# Editing a minibinder against an ArsR family regulator

The target is an ArsR family transcriptional regulator from Alphaproteobacteria.

Target sequence: MSANQVIREERRGLILQLLSKVPQFTANEVIIRDHLIGMGCPTGWDVLVGELAWLDEQGLIQLDKPGGLAIAKITRQGQDAADGTTRYPGVRTPLPL

Starting binder: SEREKALELVLAIIRMILEKMKRAKSKREQQKYYKYLIRVLVEAYDQFGDEDLKPIDDELEEALKEYEEKLKQ

Here is the predicted structure of the unmutated complex.
């Protein structure tokens, strides 16, 4: 498993964990990126866009871009991946807060 | 070269963290080293990329498999 893959799986887990805890299970990309930086996993915009697209393709989030700003909402499947109820390939269960 | 020396040092640091995760006496200590691992990997990947870091790939997989097994306990 490459370093990049380990980092990507950690980012995905952290994104889902955040979304599972915010009001309406929804956050924009600015909030998400700030969270990743604060969790010790700094992420560039191009990388974040790619991770959100991947999560959307897997059905773990619903991604929308009104006015070009990405907004993510976690799905039920994403919630199960975030809390470790389901082992989802490509997503690492985050450490408890 | 300076780059080659920096790479050797980073690989040694990663290996040291993996060993400490394996030897951790508590779940809290293990999770502490896991956080260090992620921080170091982010920095190492930004500086060197997957090609240069390839020597650690199998060690990462093995260590993370062991880490996940211990979390179930």
């Amino acid at each position: 498993m490459s370093a990049n893959q380990v980092i990507r799986e950690e980012r995905r887990g952290l994104i889902l964990q955040l979304l599972s805890k915010v009001p309406q299970f929804t956050a924009n990309e600015v909030i998400i990126r700030d969270h990743l930086i604060g969790m010790g996993c700094p992420t560039g915009w191009d990388v974040l866009v790619g991770e959100l697209a991947w999560l959307d393709e897997q059905g773990l989030i619903q991604l929308d871009k009104p006015g070009g700003l990405a907004i993510a909402k976690i799905t039920r499947q994403g919630q199960d991946a975030a809390d470790g109820t389901t082992r989802y390939p490509g997503v690492r269960t985050p450490l408890p807060l | 070269s300076e780059r080659e020396k920096a790479l050797e040092l980073v690989l040694a640091i990663i290996r040291m963290i993996l060993e400490k995760m394996k030897r951790a006496k508590s779940k809290r200590e293990q999770q502490k080293y896991y956080k260090y691992l992620i921080r170091v990997l982010v920095e190492a990947y930004d500086q060197f990329g997957d090609e240069d870091l390839k020597p650690i790939d199998d060690e990462l997989e093995e260590a993370l498999k062991e880490y996940e097994e211990k979390l179930k306990q």

All structures and binding effects here are computed predictions, not experimental measurements.

## Step 1: p.Lys35Ser/p.Leu60Gln/p.Glu68Asp

These binder edits rank far lower than the starting design, which remains the reference (the best design so far). In the reference, Lys35 rests on target Leu95, Leu60 grazes the target's N-terminal residues, and Glu68 forms a salt bridge with target Arg92. The variant has no reliable placement. Plausibly, serine and aspartate lack the reach, while glutamine makes a hydrophobic position polar.

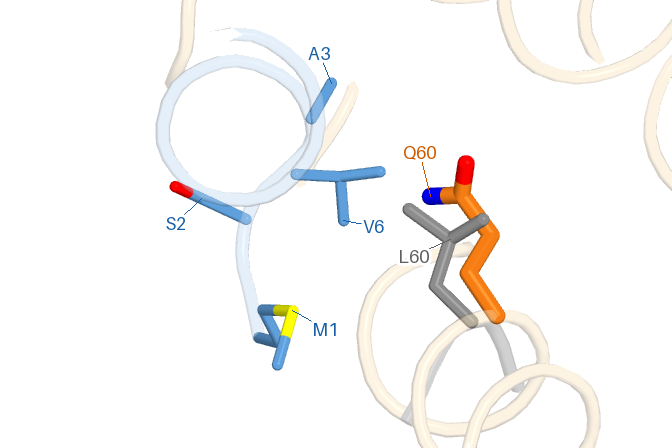
Binder p.Leu60Gln, overlaid on the reference pose near target Met1, Ser2, Ala3 and Val6, with the old side chain gray, the new one orange and target residues blue. In every panel, a dashed line is a polar contact in that particular model; the text goes by what most predictions agree on, which may be fewer bonds.

## Step 2: p.Leu41Met/p.Glu61Pro/p.Leu64Tyr

Predicted affinity decreases sharply. In the reference, Leu41 and Leu64 both meet target Val6, while Glu61 only brushes target Met1. No dependable complex emerges for the variant. Proline, lacking a backbone NH, may distort the binder's third helix, and the bulkier tyrosine may crowd the interface.

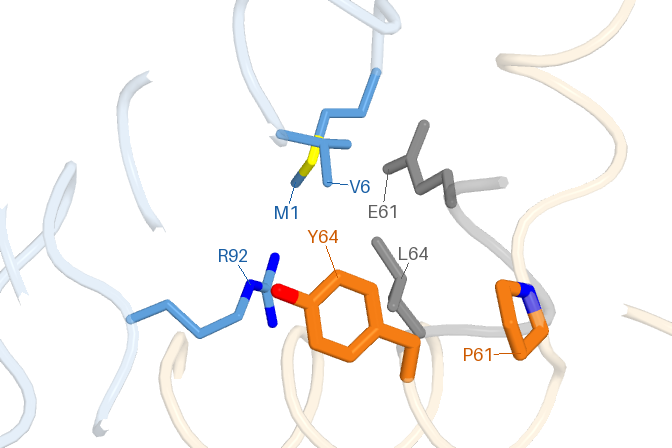
Binder p.Leu64Tyr/p.Glu61Pro, overlaid on the reference pose near target Met1, Val6 and Arg92.

## Step 3: p.Tyr34Phe/p.Lys35Arg/p.Leu64Val

This combination is predicted to be beneficial, and all three edits enter the new reference. On the binder's second helix, Phe34 gives up tyrosine's hydrogen bond to target Glu10 but still packs against that residue and target Arg92. Arg35 lies on target Met39, whereas lysine met target Leu95. On the third helix, the smaller Val64 keeps target Val6 and lets go of target Arg92.

Binder Leu60 and Glu61 also settle against target Val6 and Met1, respectively. A closer fit along the target's N-terminal segment may explain the gain, though no single edit can be credited.

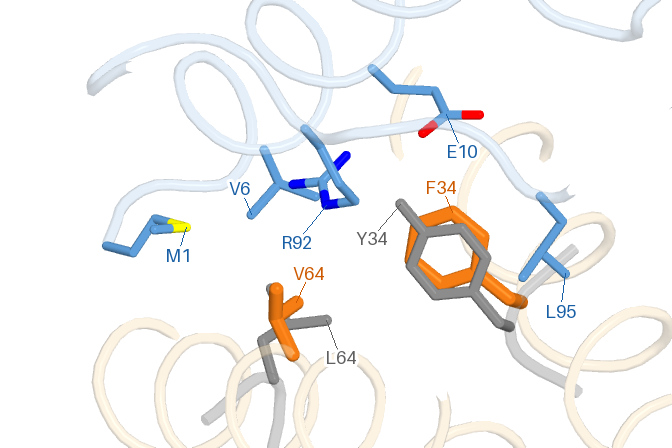
Binder p.Tyr34Phe/p.Leu64Val with target Met1, Val6, Glu10, Arg92 and Leu95.

## Step 4: p.Gln31Val/p.Val42Ala/p.Leu71Asn

The variant ranks far below the new reference. There, Val42 contacts target Ile7 and Pro42, while Gln31 and Leu71 both lean on target Leu95. The variant's position is uncertain, but a shorter alanine and a polar asparagine would be expected to cover these hydrophobic patches poorly.

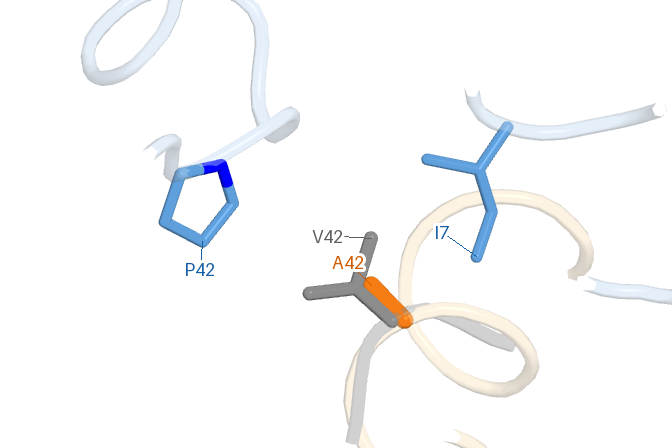
Binder p.Val42Ala, overlaid on the reference pose beside target Ile7 and Pro42.

## Step 5: p.Asp50Val/p.Glu61Asp/p.Glu68Ile

These edits are predicted to be strongly deleterious. In the reference, Asp50 and Glu61 hydrogen-bond to the target backbone at Asn4 and Met1, respectively, and Glu68 pairs with target Arg92. Valine and isoleucine cannot supply those side-chain interactions, and aspartate may fall short. This remains an inference, as the variant cannot be placed with confidence.

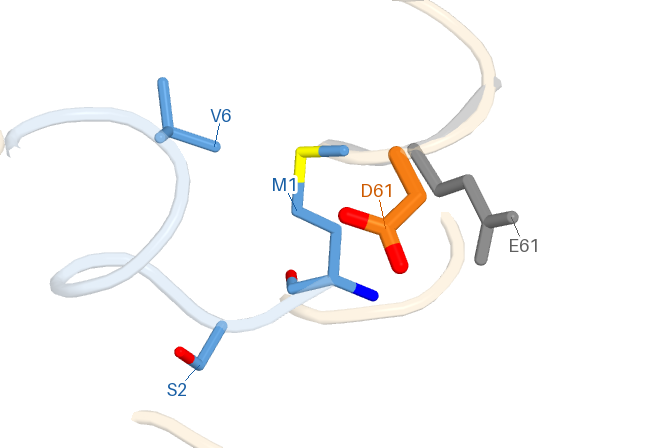
Binder p.Glu61Asp, overlaid on the reference pose near target Met1, Ser2 and Val6.

## Step 6: p.Ile38Phe/p.Leu60Ala/p.Glu68Ser

Predicted affinity decreases greatly. Phe38 adds target Ile7 to isoleucine's contacts with target Glu10 and Cys41. Ala60 loses leucine's packing on target Val6 and only skims target Ala3, while Ser68 trades the salt bridge for hydrogen bonds to target Glu10 and Arg92. The binder shifts, and its Gln31 and Phe34 lose their packing. The new contacts apparently do not make up for the old.

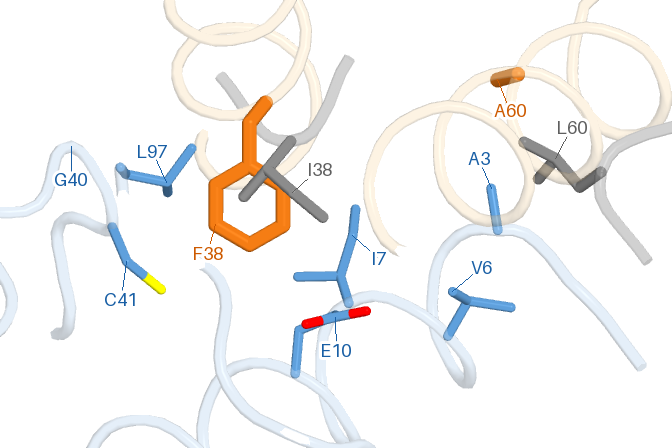
Binder p.Ile38Phe/p.Leu60Ala with target Ala3, Val6, Ile7, Glu10 and Cys41.

## Step 7: p.Gln31Asn/p.Arg39Leu/p.Tyr45Val

This set ranks lower than the reference. Asn31 retains target Leu95, and Val45 touches target Ala3 and Ile7 as well as tyrosine's partner, target Asn4. Leu39, however, scarcely reaches target Gly40, where arginine packed. That loss may contribute, but the contacts do not clearly explain the decline.

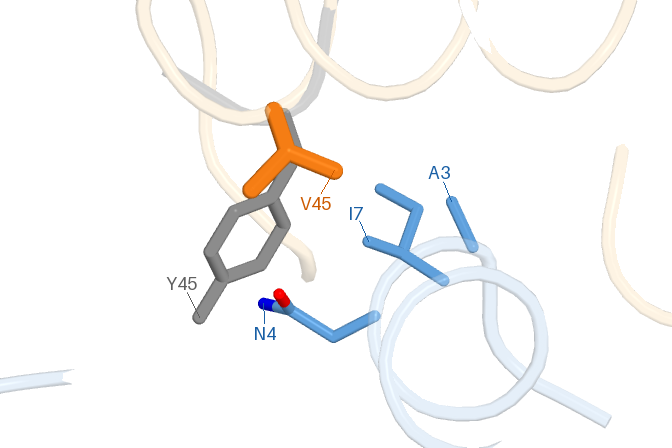
Binder p.Tyr45Val beside target Ala3, Asn4 and Ile7.

## Step 8: p.Gln31Arg/p.Val42Phe/p.Glu61Ala

The predicted effect is strongly deleterious. Arg31 stays on target Leu95, and Phe42 extends valine's contacts to target Arg11 and Cys41. Ala61 still touches target Met1 but loses the hydrogen bond to its backbone. Binder Phe34, Ile38 and Asp50 also lose interactions with target Glu10, Cys41 and Asn4, respectively, so the larger ring may be prying the surfaces apart.

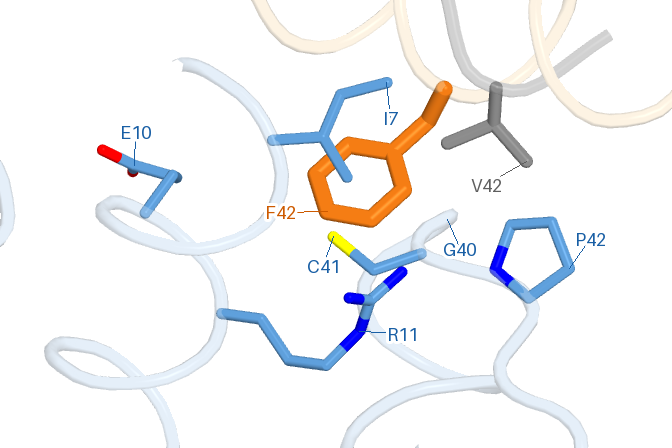
Binder p.Val42Phe among target Ile7, Arg11, Cys41 and Pro42.

## Step 9: p.Tyr45Phe/p.Asp50Asn/p.Asp57Leu

Together these edits rank much lower. In the reference, Tyr45 and Asp50 meet target Asn4, while Asp57 lies against target Met1 and Ser2, with a backbone-to-backbone hydrogen bond to the former. No trustworthy pose results. Removing a hydroxyl and both negative charges may leave this surface poorly matched to the target's N-terminus.

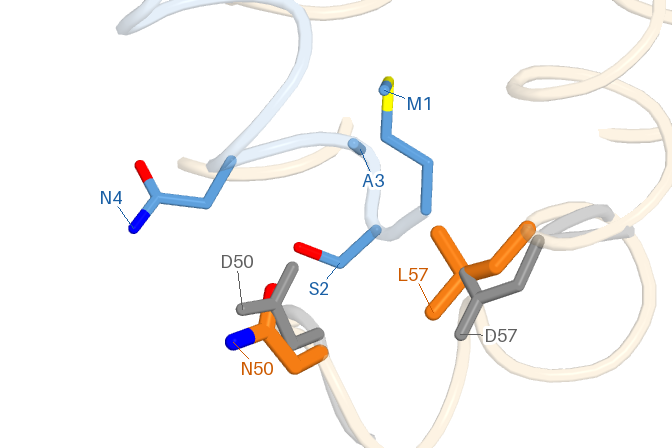
Binder p.Asp57Leu/p.Asp50Asn, overlaid on the reference pose along target Met1 to Asn4.

## Step 10: p.Arg39Ser/p.Asp50His/p.Glu68Tyr

Predicted affinity decreases steeply. Ser39 retains only a glancing contact with target Gly40, and His50 brushes target Ser2 instead of bonding to the backbone of target Asn4. Tyr68 rests on target Arg92 and Thr93 but cannot form a salt bridge, and binder Phe34 loses that same arginine. Aromatic packing seems a poor substitute for the acidic contacts.

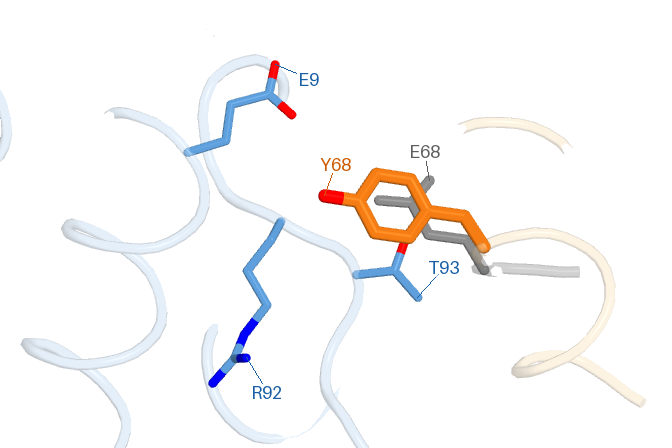
Binder p.Glu68Tyr with target Glu9, Arg92 and Thr93.

## Step 11: p.Phe34Tyr/p.Arg35Ala/p.Leu53Ile

This variant ranks far lower. In the reference, Phe34 covers target Glu10 and Arg92, Arg35 meets target Met39, and Leu53 grazes target Ala3. The new binding mode is uncertain. Since the starting design accommodates Tyr34, likelier causes are the loss of arginine's reach or the β-branched isoleucine altering helix packing.

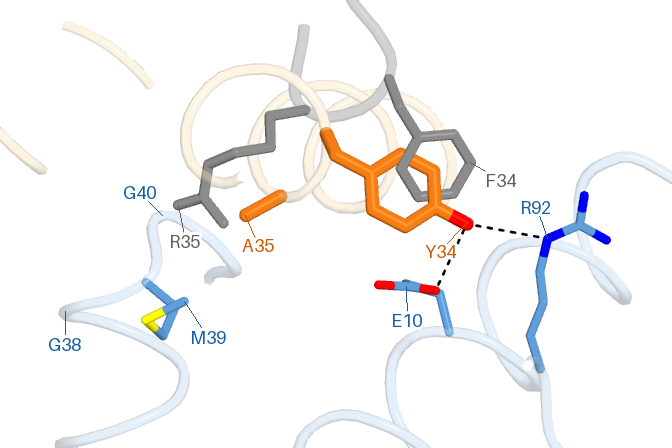
Binder p.Phe34Tyr/p.Arg35Ala with target Glu10, Met39 and Arg92.

## Step 12: p.Gln31Tyr/p.Arg39Asn/p.Tyr67Val

The combination is predicted to be highly deleterious. In the reference, Gln31 and Tyr67 sit against target Leu95, and Arg39 against target Gly40. In the variant the binder moves: Tyr31 merely skims target Arg33, and neither Asn39 nor Val67 holds a consistent contact. Losing support around target Leu95 may allow this shift.

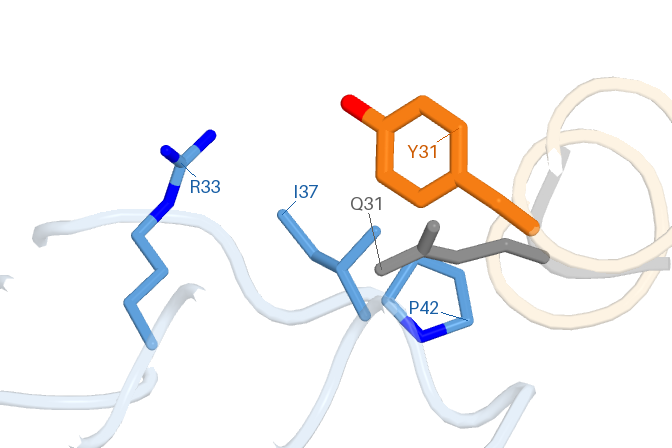
Binder p.Gln31Tyr near target Arg33, Ile37 and Pro42, with the old binder overlaid on the new pose.

## Step 13: p.Gln31Glu/p.Arg35Lys/p.Leu53Ile

A large decrease in predicted affinity follows. The reference contacts of Gln31 with target Leu95 and Arg35 with target Met39 cannot be followed, because the variant's placement is unreliable. A charge beside that leucine could be costly. Lys35 is accommodated in the starting design, whereas p.Leu53Ile is shared with step 11, making it a suspect without isolating it.

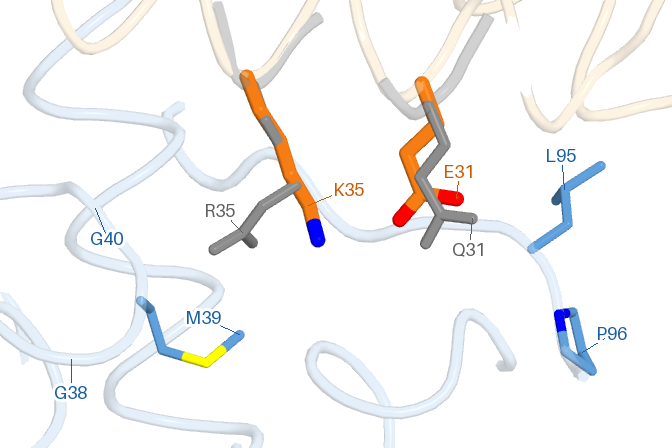
Binder p.Arg35Lys/p.Gln31Glu with target Met39, Gly40, Leu95 and Pro96.

## Step 14: p.Asp50Leu/p.Leu60His/p.Val64Trp

These edits rank far below the reference. There, Leu60 and Val64 fit around target Val6, and Asp50 bonds to the target backbone at Asn4. No convincing complex is predicted. The new rings may be too bulky or polar for this aliphatic patch, and leucine cannot replace aspartate's hydrogen bond.

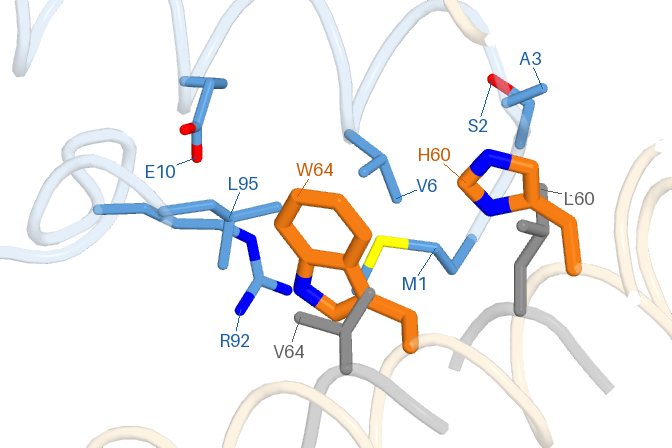
Binder p.Leu60His/p.Val64Trp with target Met1, Ala3, Val6 and Arg92.

## Step 15: p.Tyr36Lys/p.Asp57Asn/p.Lys72Arg

Predicted affinity increases, and all three edits carry forward into the reference. Position 36 has no lasting target contact before or after. Asn57 keeps aspartate's packing on target Met1 and Ser2 but loses the backbone hydrogen bond. Arg72, unlike the lysine, approaches target Arg87, a nominally repulsive pairing.

These contacts do not explain the gain. The binder's more positive charge or a change in its own fold might contribute.

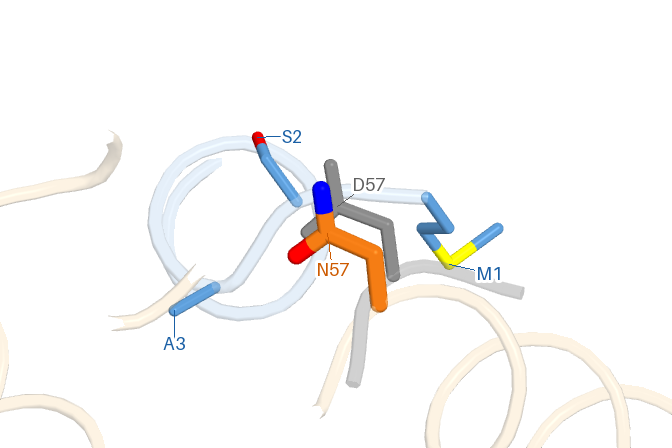
Binder p.Asp57Asn beside target Met1, Ser2 and Ala3.

## Step 16: p.Tyr45Val/p.Lys70Arg/p.Leu71Met

This set is predicted to be roughly neutral, so the reference stays. Val45 again adds target Ala3 and Ile7, Met71 takes over leucine's contact with target Leu95, and position 70 remains off the interface. Valine therefore looks tolerable at 45, hinting that step 7's decline comes from its other edits, although the backgrounds differ.

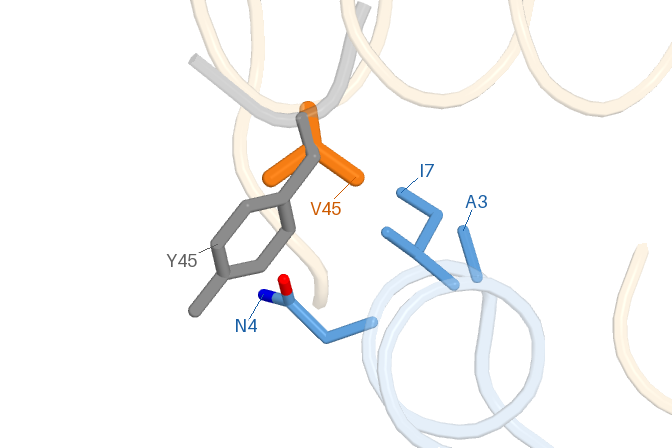
Binder p.Tyr45Val with target Ala3, Asn4 and Ile7.

## Step 17: p.Gln31Met/p.Phe34Val/p.Leu71Val

The variant ranks much lower. Met31 and Val71 both keep target Leu95, but Val34 loses the ring's packing on target Glu10 and hardly reaches target Arg92. Binder Glu68 also loses its salt bridge, and binder Val64 leaves target Val6. The aromatic ring may help organize this whole region.

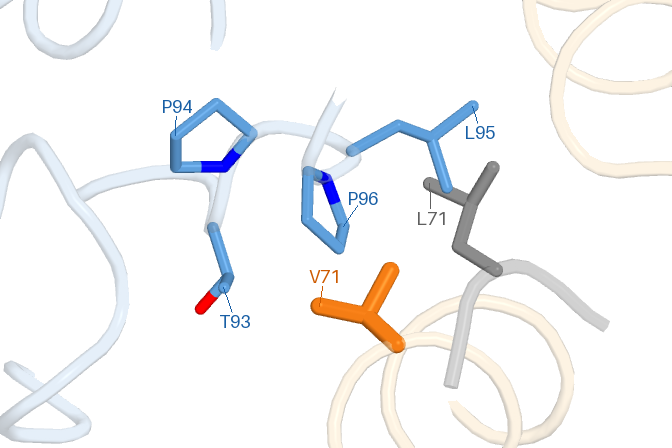
Binder p.Leu71Val alongside target Thr93, Pro94, Leu95 and Pro96.

## The resulting design

The best design comes from step 15 and ranks higher than the start, with a confidently predicted interface. It carries p.Tyr34Phe/p.Lys35Arg/p.Tyr36Lys/p.Asp57Asn/p.Leu64Val/p.Lys72Arg.

Final binder: SEREKALELVLAIIRMILEKMKRAKSKREQQKYFRKLIRVLVEAYDQFGDEDLKPINDELEEAVKEYEEKLRQ

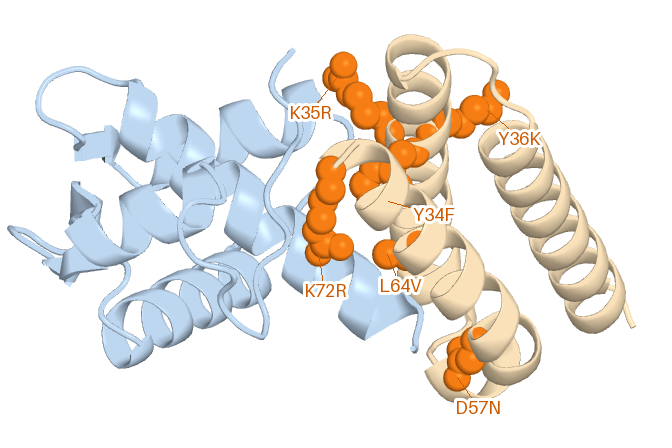
The whole final complex, with the target pale blue, the binder pale orange and side chains that differ from the start as orange spheres.

## What this target wants from a binder

Because the edits come in groups, individual preferences are inferred. The predictions favor aliphatic binder residues (Ile38, Leu41, Val42, Leu60 and Val64) against the target's Ala3 to Glu10 helix and its Cys41/Pro42 loop. They also favor an aromatic ring at binder position 34, over target Glu10 and Arg92, and binder Gln31 and Leu71 against target Leu95.

Around that core, the favored polar contacts are acidic: binder Asp50 and Glu61 for the target's N-terminal backbone, and binder Glu68 for target Arg92. The binder appears to accept Asn57, Val45 and Met71.

The predictions argue against bulky rings at binder positions 38, 42 and 64, shrinking 34 or 42, small or polar residues at 60, proline within the third helix, and removing those acidic contacts. New contacts are a poor guide to predicted affinity when they displace the existing fit.